Client: This site on an MBL fold metallo-hydrolase from Pseudomonas mixes greasy side chains with acidic residues and backbone groups that need polar partners. How can a 63-residue minibinder satisfy both?

Target: MVITHLHADHVGWNTTWKDGRWEPTFPNATYHFPKDDFDFCHQGKNKEGGVIDVFGESFFDSVMPIVDAGLARMMVPGEEVADCLQVQAAPGHSPGQVIFKVRSGNEEGIFCGDILHSPVQIVRPDINSGYCIWEDTARQTRLAFLNEAADSGALILPVHFGEPHCGFIRRQGEGFRFEAAHW

Starting binder: MRLILAPSRPSSAAASVDIDDDDSEDGLIARLRRVVRAFYRNLRDDGGDAASAGMNLVLEPKQ

Consultant: It offers a helix, strands and loops. All structures and binding effects here are model predictions, not experimental findings. Each design is compared with the current lead, initially this binder.

Client: What do L28E, L32F and R37Y do in the helix?

Consultant: They are expected to reduce affinity sharply. The leucines originally cover target V102, F111 and L157, and R37 meets target W183. No reliable pose emerges, so charge and bulk disrupting a greasy patch is only a guess.

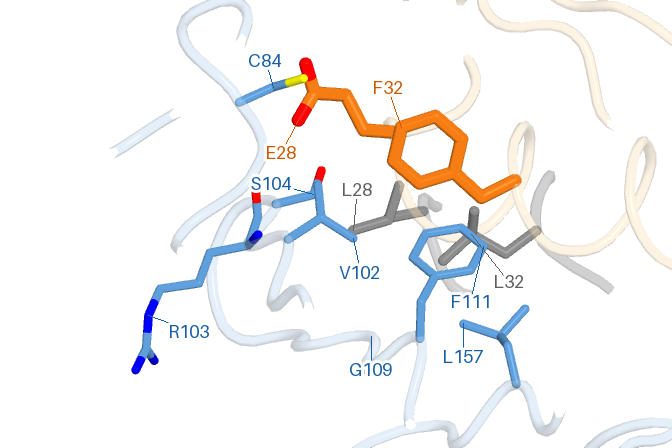
L28E and L32F near target V102, F111 and L157, with old side chains gray, new ones orange and target residues blue. The close-ups each come from a single predicted structure, whose polar contacts are dashed; the description keeps to bonds found in a majority of the models.

Client: And R9W with L59F?

Consultant: The design is inferior by the score. Loop position 9 only grazes the target either way. On the strand, phenylalanine trades target V81 for V2, perhaps fitting less well than flexible leucine.

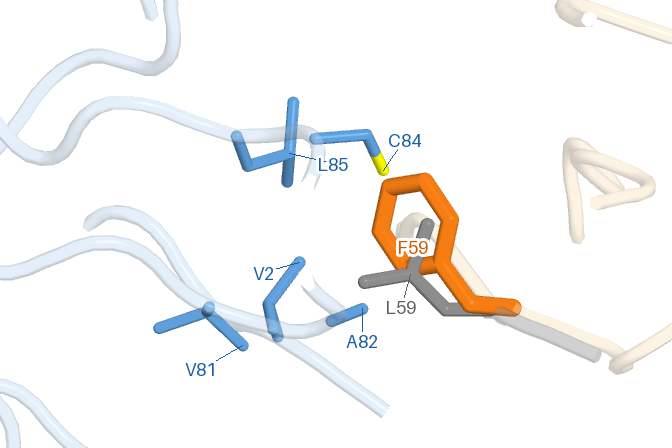
L59F beside target V2, V81 and C84.

Client: What about I29A, A30R and R33Y?

Consultant: This helix is predicted to bind more tightly and becomes the current lead. A29 gives up target F168, but all three residues touch target W183. Y33 adds target C166 and H182, while binder R37 switches from W183 to a salt bridge with target E163. The credit cannot be divided.

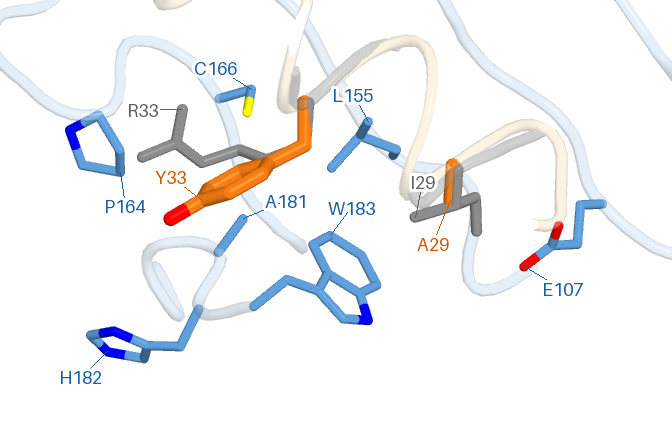
R33Y and I29A near target C166 and W183.

Client: Suppose we combine L28Y, L32I and V36T?

Consultant: That is far inferior by the score, with no dependable pose. These residues form the helix's greasy face, with V36 against target L157, H165 and C166. Altered shape and added polarity may spoil that fit.

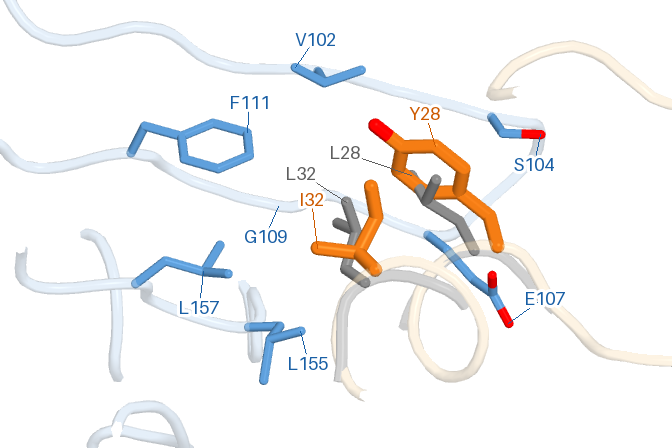
L28Y and L32I near target V102 and F111.

Client: How do the loop edits S8N and R9S fare?

Consultant: Weaker binding is predicted. Position 9 still just brushes target W13. N8 hydrogen-bonds to the target backbone at D9, G12 and W13, but serine's packing on H10 goes, as does binder P7's on W13. Polar gains may not repay lost packing.

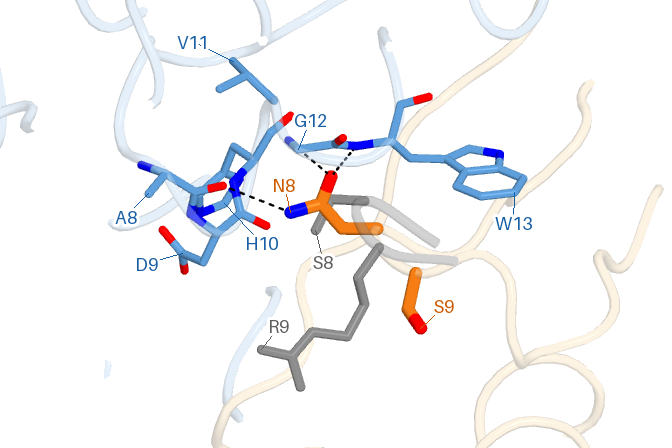
S8N and R9S beside target D9 through W13.

Client: What about L28N alone?

Consultant: It is expected to reduce affinity greatly. Leucine spans target V102, R103, S104 and E107, whereas asparagine keeps only S104. This spot apparently needs leucine's nonpolar surface.

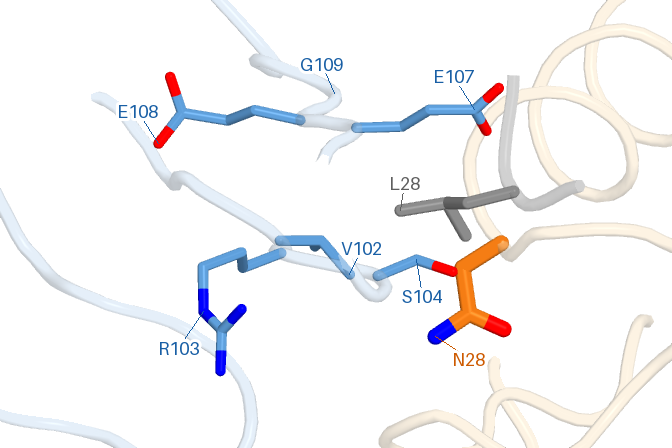
L28N near target V102 and S104.

Client: And Y33I?

Consultant: The binder is predicted to bind more weakly. Isoleucine gains target L155 but loses H182, and binder A29 and V36 shed contacts. A broad ring seems to suit this patch better than a branched chain.

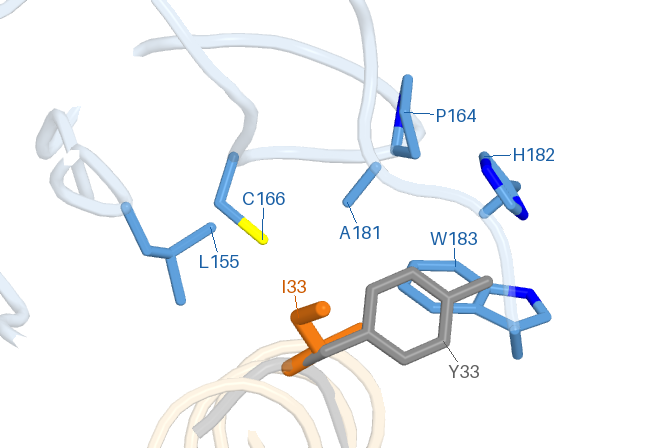
Y33I near target L155, H182 and W183.

Client: What does A6I do on the first strand?

Consultant: It is expected to enhance affinity, and the current lead now includes it. Alanine has no lasting contact, while isoleucine reaches target F26, plausibly burying more nonpolar surface.

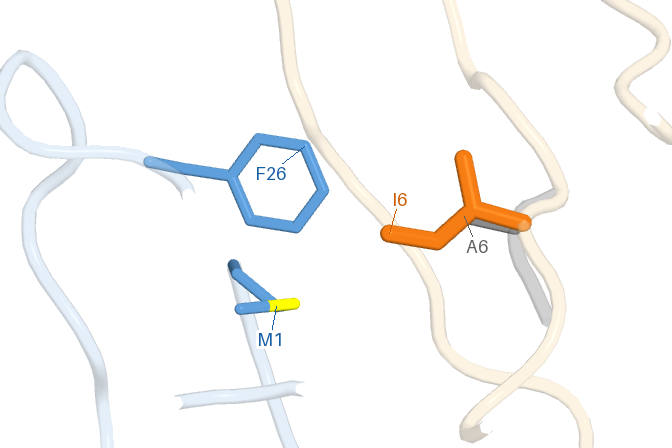
A6I beside target M1 and F26.

Client: How about R37D with N56V?

Consultant: The pair is inferior by the score. Aspartate forfeits the salt bridge to target E163. Valine still rests on target M1 but cannot make asparagine's side-chain hydrogen bond to the target H10 backbone. Either loss could matter.

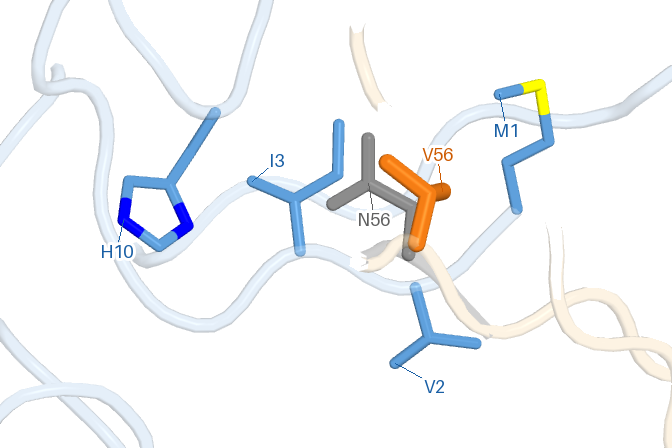
N56V near target M1 and H10.

Client: And P7A with L32I?

Consultant: Together they are expected to reduce affinity. Alanine scarcely reaches target W13, where proline's ring sits. Isoleucine exchanges target F111 for L155, so both edits give up an aromatic partner.

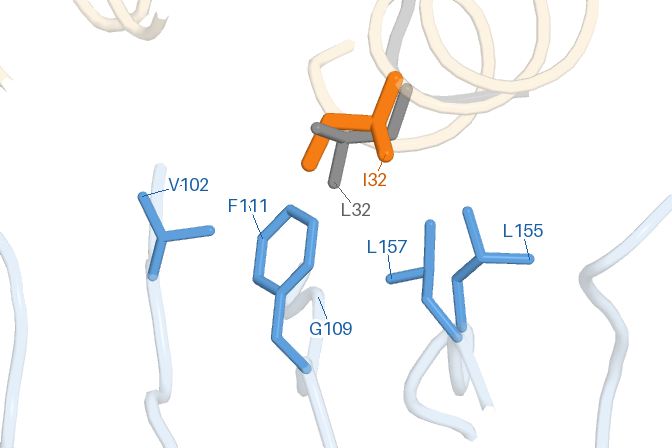
L32I near target F111, L155 and L157.

Client: What happens with S8Y and P10W?

Consultant: This design is predicted to bind more weakly. Y8 lies against target G12 and W13 but loses serine's contacts with D9 and H10. W10 finds no stable partner, whereas proline meets target W13. The large rings may fit this loop poorly.

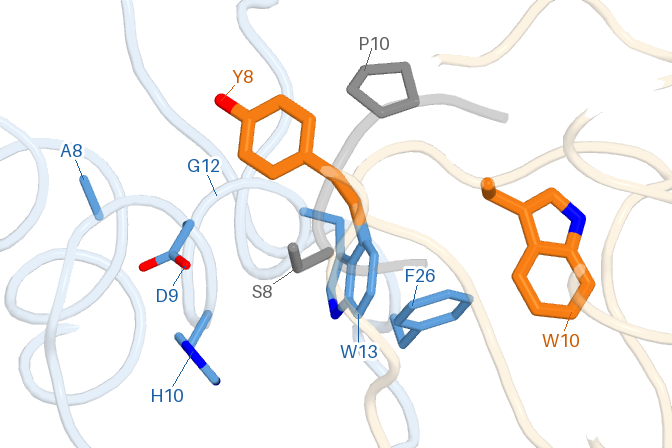
S8Y and P10W near target H10 and W13.

Client: And S8G with V36I?

Consultant: The result is superior by the score and becomes the current lead. G8 pairs its backbone with target G12 and W13, while binder R9 and S11 gain contacts with target D9 and W13, respectively. I36 keeps valine's partners. Glycine's flexibility or isoleucine's extra carbon could be responsible.

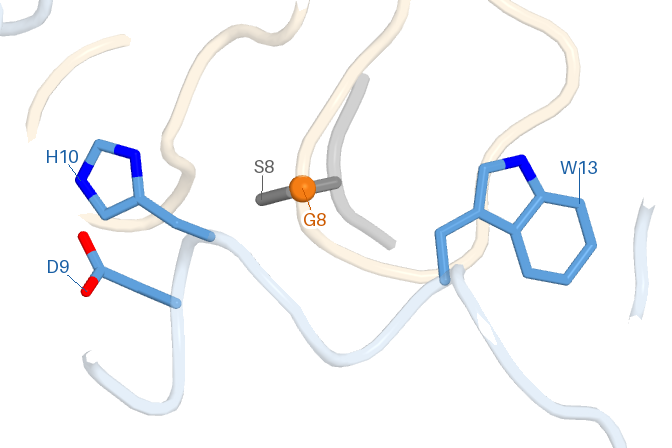
S8G beside target D9, H10 and W13.

Client: What does A14R do?

Consultant: Predicted affinity is essentially unchanged, so alanine stays. This loop position has no persistent contact, and arginine merely skims target F26.

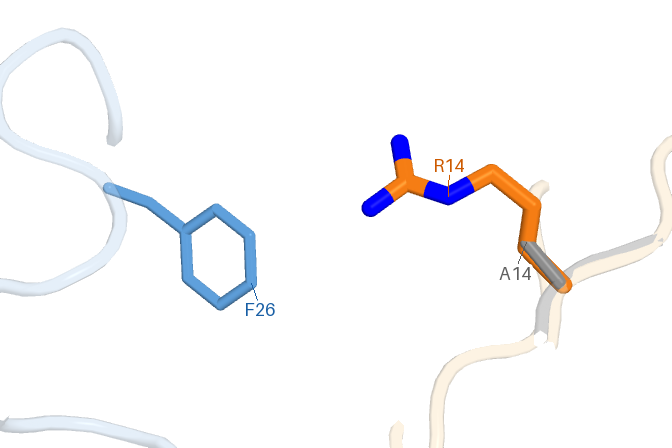
A14R near target F26.

Client: How about G8S with A50P?

Consultant: They are expected to reduce affinity. Serine restores its earlier contacts, but binder R9 and S11 lose their new ones. Proline, which lacks a backbone NH, loses alanine's hydrogen bond to target H160. Serine's effect is not isolated.

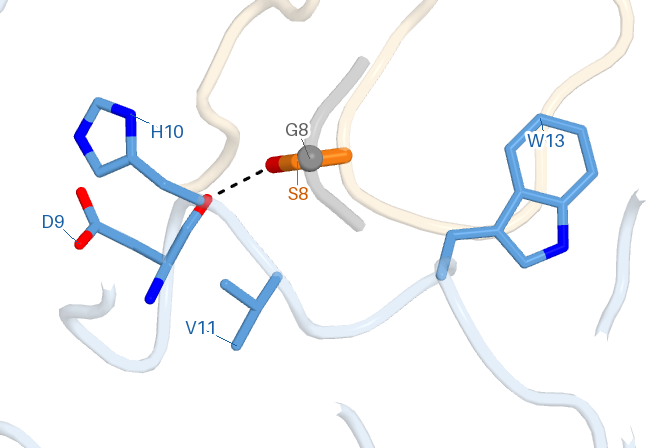
G8S near target D9, H10 and W13.

Client: And A29K, Y33R and R37D?

Consultant: The design is inferior by the score. K29 reaches target F168 and G153, but R33 loses target H182, and D37 cannot pair with target E163. Binder R44 takes over that salt bridge, apparently without offsetting the losses.

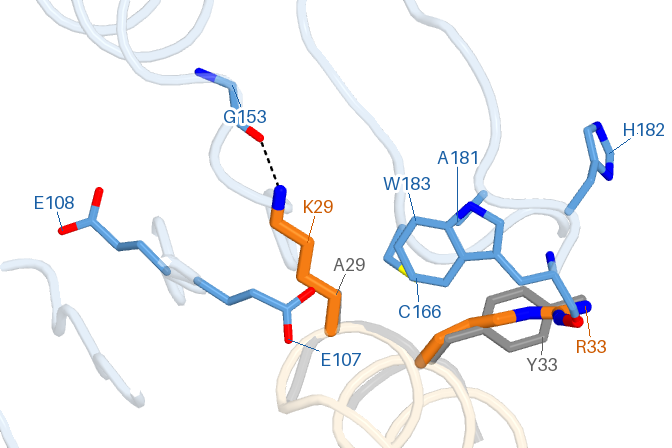
Y33R and A29K near target G153, H182 and W183.

Client: What about I36V, R37E and Y40K?

Consultant: The prediction is weaker binding. V36 retains only target L157, and E37 puts a negative charge beside target E163, probably causing repulsion. K40 preserves tyrosine's contacts with target V159 and H165.

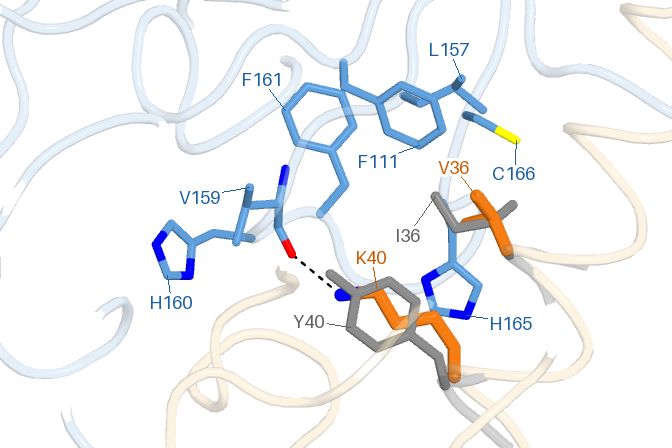
I36V and Y40K near target L157, V159 and H165.

Client: And P10G, A50S and G54S in the loops?

Consultant: These are predicted to bind much more weakly. G10 hardly contacts target W13, and S50 lets go of H160. S54 gains contacts at target D9 and H10 but loses glycine's backbone pairing with D9. Several loop anchors change together, which may explain the large drop.

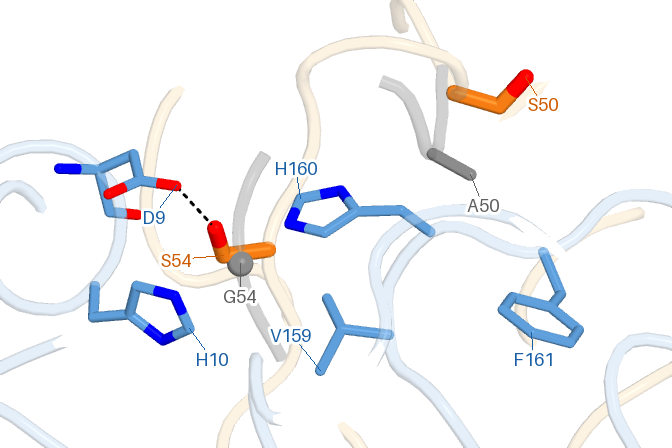
G54S and A50S near target D9, H10 and H160.

Client: Which design is best overall?

Consultant: The one carrying A6I, S8G, I29A, A30R, R33Y and V36I. It is predicted to bind far more tightly than the start, with a confidently modelled interface.

Final binder: MRLILIPGRPSSAAASVDIDDDDSEDGLARRLYRVIRAFYRNLRDDGGDAASAGMNLVLEPKQ

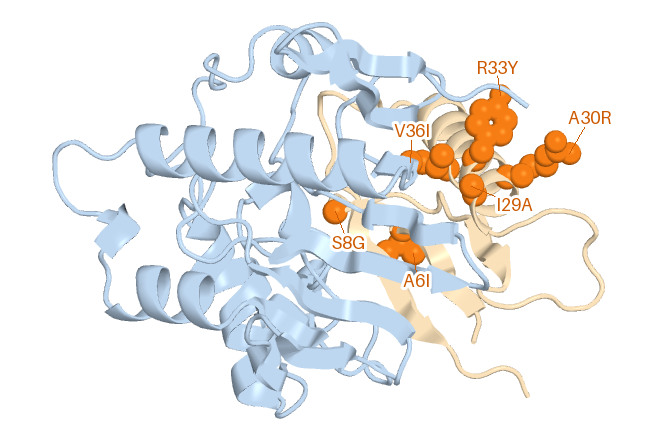
The final complex, target pale blue and binder pale orange, with side chains that differ from the start as orange spheres.

Client: So what does this target want?

Consultant: Single edits give the clearest evidence. The predictions favor leucine at binder position 28 against target V102, tyrosine at 33 against target H182 and W183, and isoleucine at 6 against target F26.

Combined edits suggest keeping binder L32 and I36 on the greasy patch around target F111 and L157, and positive R37 opposite target E163. They also favor binder P7, G8 and P10 around target W13, small A50 and G54 for backbone hydrogen bonds, polar N56, and aliphatic L59.

The predictions argue against a polar residue at binder position 28, an acid at 37, large rings in the loop at 8 and 10, and trading established packing for extra hydrogen bonds.